The target was a DsrE/DsrF-like family protein from Limnohabitans sp.

Target sequence: MSRTIFALLLALAFSGSGRAQDKAPLFINLASEGHRATMALTFGTRQLEQGHPVTFFINSEAARLVSRAYAKQYGKQQEMIENLLDKGAVILVAPMFMQENGVSPKDLMPGVTLSAPQTGSTYLYKPQTLTLSW

Starting minibinder sequence: SSEEERARIARRIARRAMERYLDSKGGDEYARALEEAERRGLTPEEIERIAERIAAVIMEDVRKHLRDEGLLELVRAYLLEMISSILEYLSQ

In silico complex, binder last:
Amino acid sequence: MSRTIFALLLALAFSGSGRAQDKAPLFINLASEGHRATMALTFGTRQLEQGHPVTFFINSEAARLVSRAYAKQYGKQQEMIENLLDKGAVILVAPMFMQENGVSPKDLMPGVTLSAPQTGSTYLYKPQTLTLSW
Amino acid sequence: SSEEERARIARRIARRAMERYLDSKGGDEYARALEEAERRGLTPEEIERIAERIAAVIMEDVRKHLRDEGLLELVRAYLLEMISSILEYLSQ
């Protein structure tokens, strides 16, 4: 398959998610763990179920939420994360926060994406995007 | 759409199969590959070889529960993407 045809197929897939007449995307900046994280995950799940594209940008201490090494401590939140991934949420974690919080790449929950700053910006600046911080 | 739904299903299967693999003895091989990527960087050829080897092992498990060849191909593609992406990022 030529690179031109491949690029057109990617553009078509991306166009569907970027149409302004669809439900507005929600970008959730999640920096907290514990109860605040549970609330953010609950709210994002509700919005995703209502048809809004949802992206979580995991940072700061919240980086532990996406580590399998912390499953005992964050088991319930990790079940919510699995459900979000099943429903098509995008979940990003910046490697800088992983290192600072003792989160090893080998323990990253499957389906969570390592995010360079530019990758986070791609989701943040989709048309009509609303932002919330937790 | 039906195509989007099939892709979502394939990603779910791939994630769950990857999780089972990580819980197995195979997870040690993955951990060592990530450590090598961080320590010295892996070449694109090394990344491809490692990802293909790991995906093949995971697919042996997936084939026990799935016979749809089209869906199997999607699952394999997502596994390769997941494994290659993290190795590539760490190798930079």

Every structure and every effect on binding described here was predicted by computer rather than measured.

The first candidate combined M18F and E19S in the binder's first helix, and it came out ahead in the prediction. F18 lay against target P110, as the methionine had. E19 had sat near a like charge, target E82, whereas the small, neutral S19 only grazed target R68 and P110. Removing that repulsion may have helped, though neither mutation was tested alone. This became the working design.

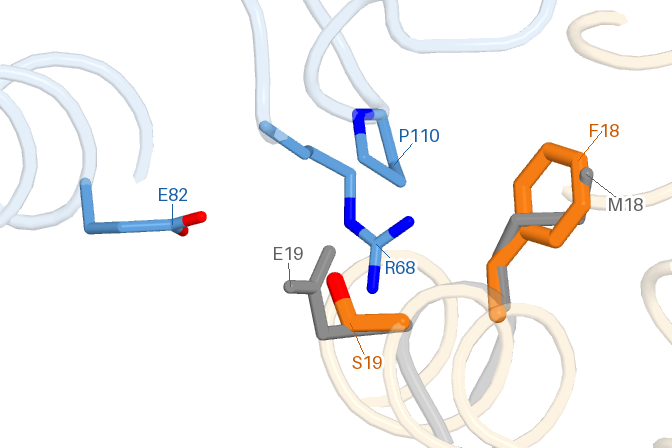
E19S and M18F beside target R68, E82 and P110, with old side chains in gray, new ones in orange and target residues in blue. Only one of the repeated predictions is pictured each time, with dashes for its possible hydrogen bonds; a bond that most other predictions lack is treated as absent in the text.

With R15E, D23S and L34V, predicted binding was far weaker. Binder R15 had formed salt bridges to target E82 and D86 while resting on L85, P110 and G111. D23 had paired with target R68, and L34 had covered target P105 and K106. The candidate could not be placed reliably, but an acid facing acids and the loss of the partner for R68 were plausible causes.

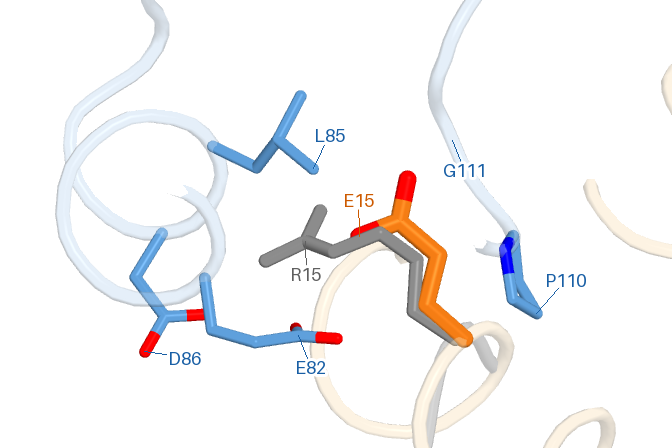
R15E laid onto the earlier pose, with target E82, L85, D86, P110 and G111.

The pair R15K and R16V was predicted to impair binding greatly. K15 kept the positive charge and the salt bridge to target D86, but lost E82 and G111. V16 gave up the arginine's own bridge to D86. Lysine lacks arginine's broad, flat head and may have suited this site less well, although the valine could share the blame.

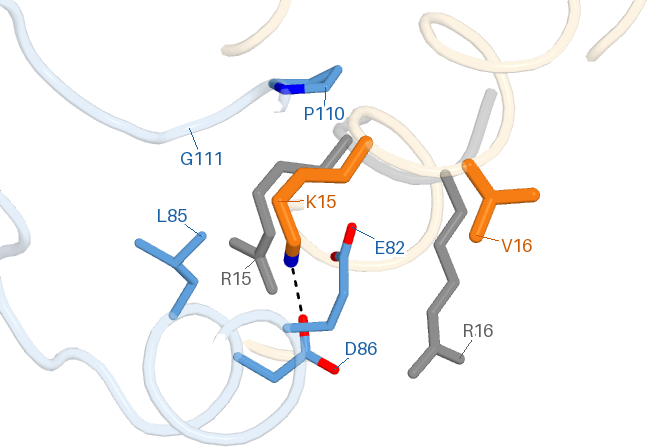
R15K and R16V near target E82, L85, D86, P110 and G111.

A candidate carrying R15Y, F18M and D23R was far inferior by the score. Y15 touched target L85, D86 and P110 but could form no salt bridges. M18 lost its hold on P110, and R23 brought a positive charge where an acid had paired with target R68. The binder shifted, and the broken charge pairs were likely contributors.

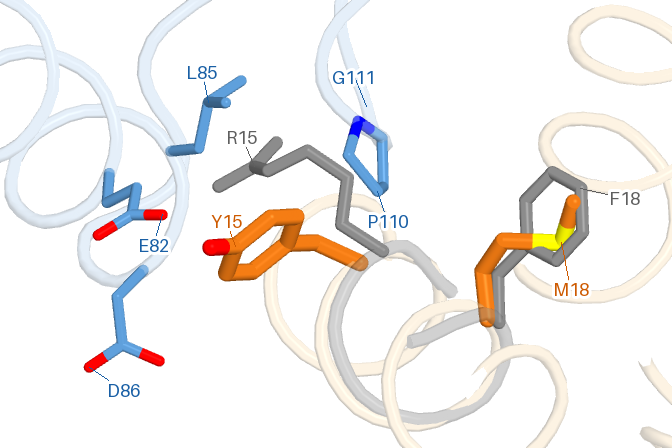
R15Y and F18M with the old binder laid onto the new pose, near target E82, D86 and P110.

For R16N with L22A, the predicted effect was strongly negative. N16 no longer engaged target D86, although binder R12 took up a salt bridge there. L22 had lain across target R68 and P110, while the alanine scarcely reached R68. Losing that nonpolar cover probably accounted for part of the drop.

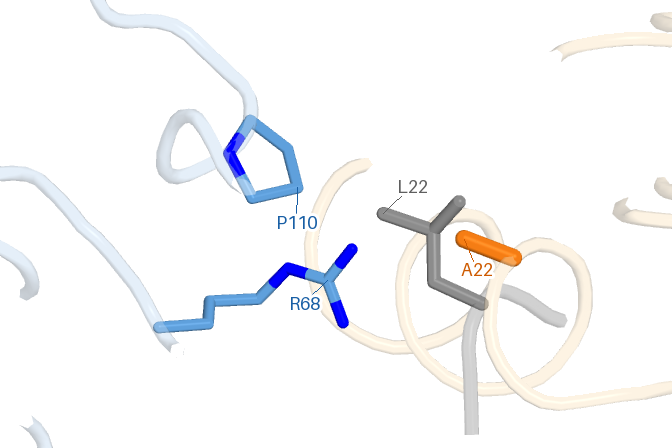
L22A beside target R68 and P110.

Next came R15G, E38Q and Y89G, which fell far behind in the prediction. The glycines removed both the arginine that bridged target E82 and D86 and the ring that lay on target P95 and L114, and may also have loosened their helices. Binder E38 had only brushed target P105. No dependable pose emerged to separate these effects.

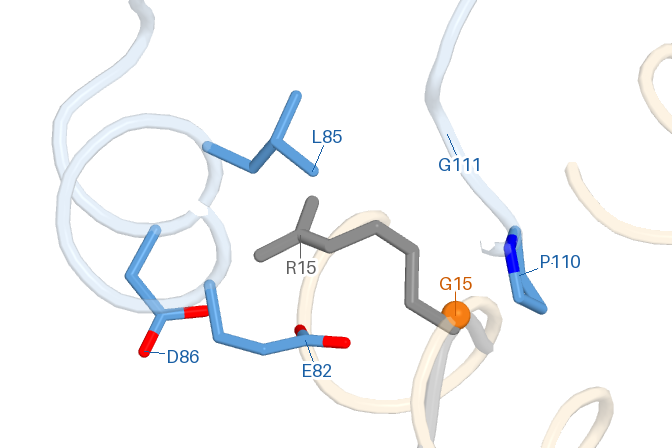
R15G laid onto the earlier pose, with target E82, L85, D86, P110 and G111.

D23E together with I86W made predicted binding much weaker. In the binder's fourth helix, W86 kept the isoleucine's contacts with target P105 and L114, added L108, and hydrogen-bonded to the backbone of V112. The longer E23, however, lost the salt bridge to target R68. Either that loss or the bulk of the tryptophan may have outweighed the added contacts.

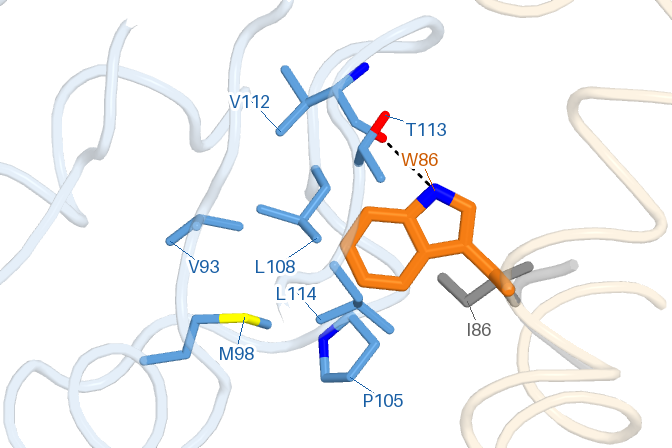
I86W among target residues including P105, L108, V112 and L114.

The combination of D28E and Y89V was superior by the score. Binder position 28 had no lasting contact with the target before or after. V89 retained the tyrosine's contacts with target P95 and L114 and added A116, suggesting that a compact nonpolar side chain fitted this patch well. The gain came even though binder R16 lost its bridge to target D86. Both mutations entered the working design.

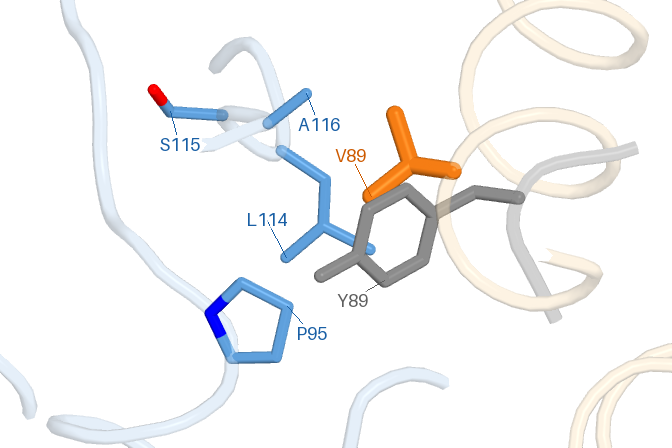
Y89V against target P95, L114, S115 and A116.

S19H with L22A came out behind in the prediction. In the working design, S19 made a backbone hydrogen bond with target R68, whereas H19 simply leaned on that residue. A22 again lost target P110 and nearly all contact with R68. The recurrence pointed to a need for leucine's reach, though the histidine may also have mattered.

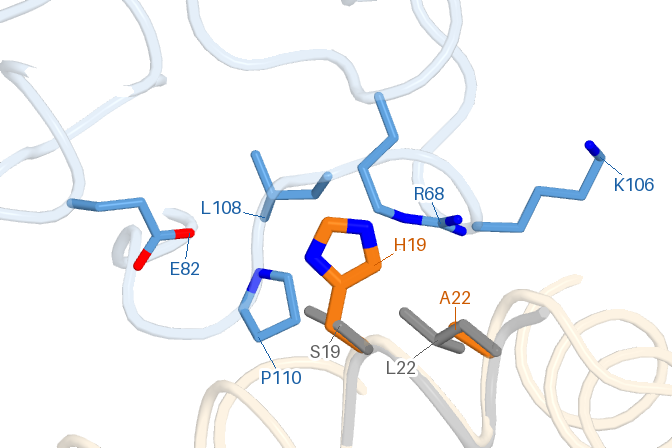
S19H and L22A near target R68, E82 and P110.

The predicted effect of R8Y, A17G and G26K was positive. Binder R8 had rested on target D86, and the tyrosine extended over K87 as well. Positions 17 and 26 stayed out of steady contact with the target. Nearby, binder R11 settled against target D86 and G88, and R15 lay closer along E82. Broader cover of this helix end may have helped, but no single mutation could be credited. All three joined the working design.

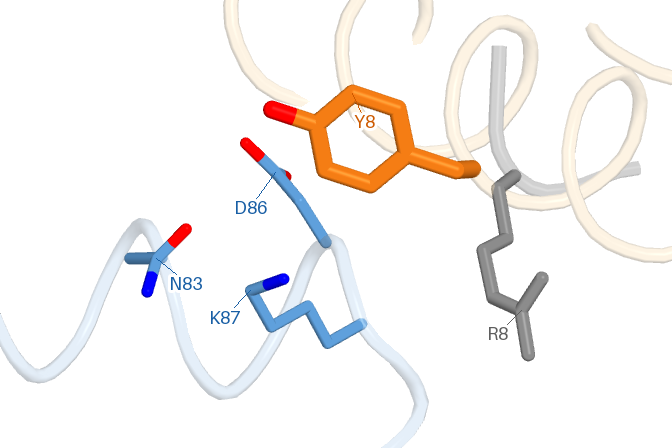
R8Y beside target N83, D86 and K87.

Introducing R11E and L22W was predicted to impair binding severely. R11 had hydrogen-bonded to the backbone of target D86, which a glutamate side chain cannot do, and the new acid risked repulsion from D86. Tryptophan may have been too large for the leucine's place on target R68 and P110. Both explanations remained tentative because the pose was uncertain.

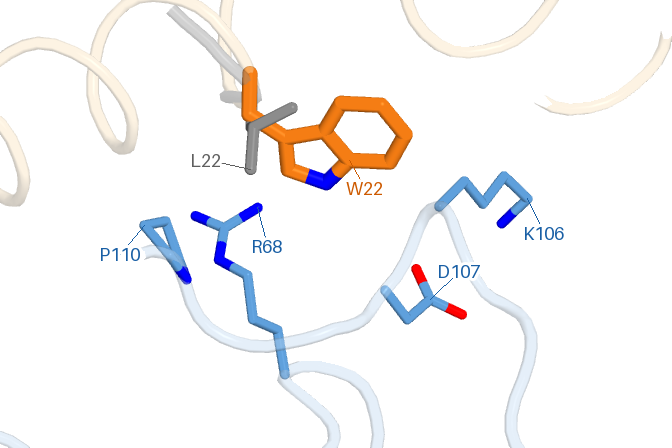
L22W laid onto the earlier pose, with target R68, K106, D107 and P110.

R15K paired with S19K was far inferior by the score. This time K15 bridged both target E82 and D86, while K19 traded the hydrogen bond with target R68 for contact with E82 and P110. The binder shifted, and its R11 lost target D86 and G88. Preserving the charge pairs was evidently not enough to hold the earlier arrangement.

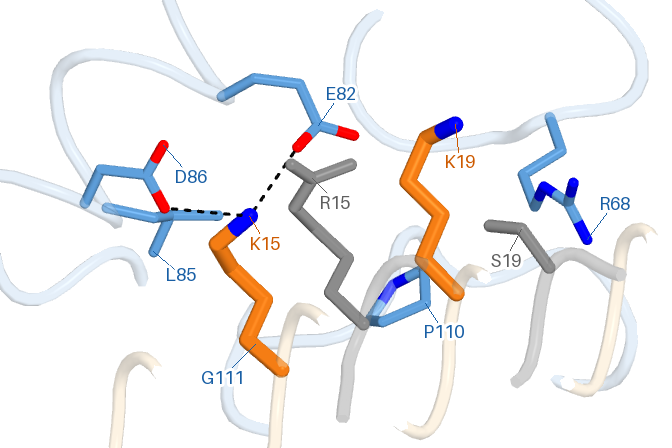
R15K and S19K near target R68, E82, D86 and P110.

Y8F and S19E left predicted binding about the same, so the working design was kept. F8 covered target D86 and K87 as the tyrosine had, suggesting that the hydroxyl was dispensable. E19 lost the hydrogen bond to target R68 and again approached E82, but gained contact with P110. In this setting the like charges carried no obvious cost.

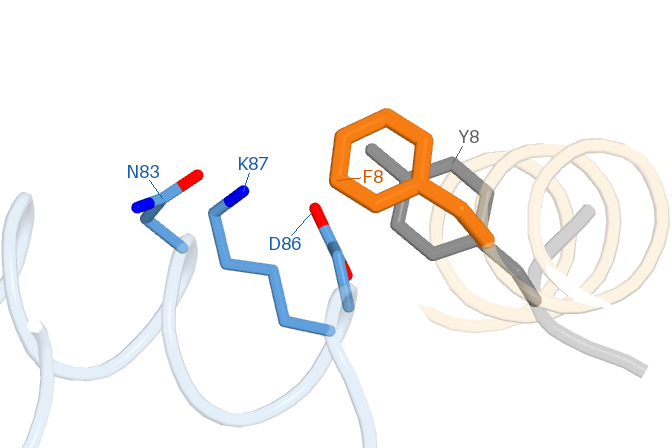
Y8F beside target N83, D86 and K87.

Restoring three starting residues through Y8R, F18M and S19E also left the prediction roughly level, and the working design stood. R8 reached target D86 and K87, M18 lay on P110, and E19 sat near E82. Binder M82 also picked up target P110. The advantage over the start therefore seemed to rest on the remaining mutations, of which only Y89V directly engaged the target.

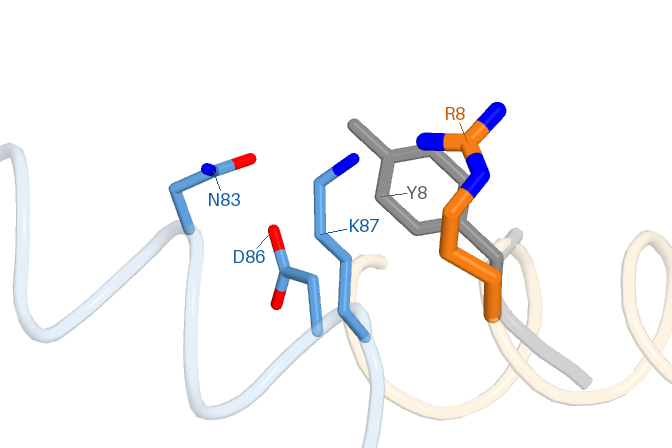
Y8R beside target N83, D86 and K87.

With Y8S and R12N, the predicted effect was negative. The short S8 lost target K87 and hardly reached D86. N12 kept the arginine's contact with D86 and added a hydrogen bond to its backbone, but binder R11 lost its own bond there, along with its contacts on target D86 and G88. The asparagine apparently could not make up for these losses.

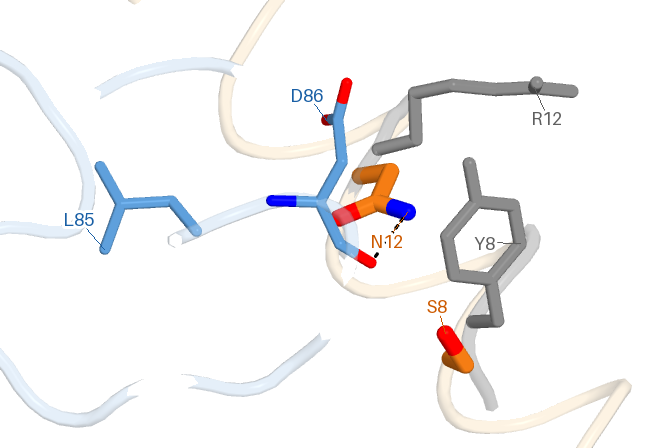
Y8S and R12N with the old binder laid onto the new pose, near target L85 and D86.

The candidate with R11K and E38M came out behind in the prediction. K11 kept none of the arginine's hold on target D86 and G88, and binder R15 lost its salt bridge to target E82. M38 made firmer contact with target P105 than the glutamate had, and binder R16 regained its bridge to D86. Those gains seemed insufficient to replace what R11 and R15 had provided.

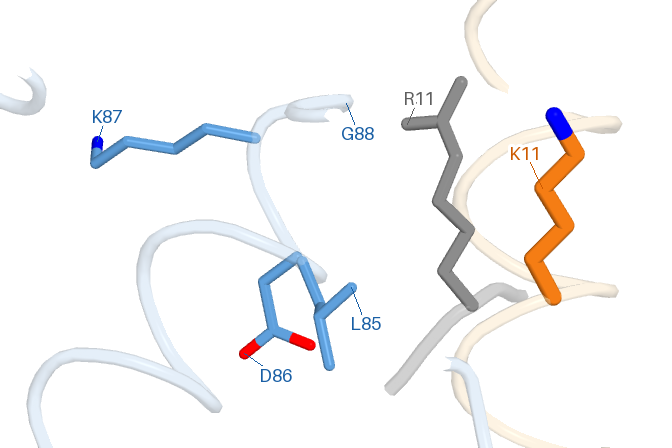
R11K near target L85, D86, K87 and G88.

The best design overall thus carried R8Y, A17G, M18F, E19S, G26K, D28E and Y89V. It was far superior to the start by the score, and its interface was modelled with confidence.

Final sequence: SSEEERAYIARRIARRGFSRYLDSKKGEEYARALEEAERRGLTPEEIERIAERIAAVIMEDVRKHLRDEGLLELVRAYLLEMISSILEVLSQ

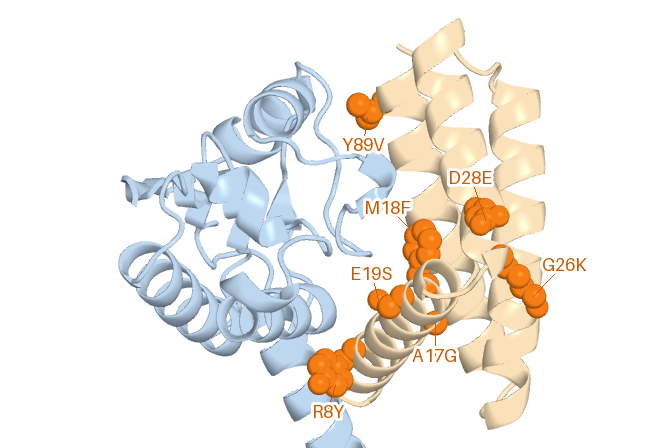
The whole final complex, with the target in pale blue, the binder in pale orange and side chains that differ from the start as orange spheres.

For this target, the predictions favored arginines at binder positions 11 and 15, the first holding the backbone of target D86 and the second bridging E82 and D86. Every candidate that replaced either one fell behind, even with lysine, though always alongside other mutations. They also favored L22 across target R68 and P110, with D23 as the charge partner of R68. Position 8 accepted tyrosine, phenylalanine or arginine over target D86 and K87, position 18 took phenylalanine or methionine against P110, and position 19 tolerated serine or glutamate.

The other side of the modelled interface called for moderately sized nonpolar residues: binder L34 on target P105 and K106, and binder I86, V89 and L90 around target L114. The predictions argued against acids at binder positions 11 and 15, very short side chains at 8, 15, 22 and 89, tryptophan at 22 or 86, and changes that broke the salt bridge to target R68.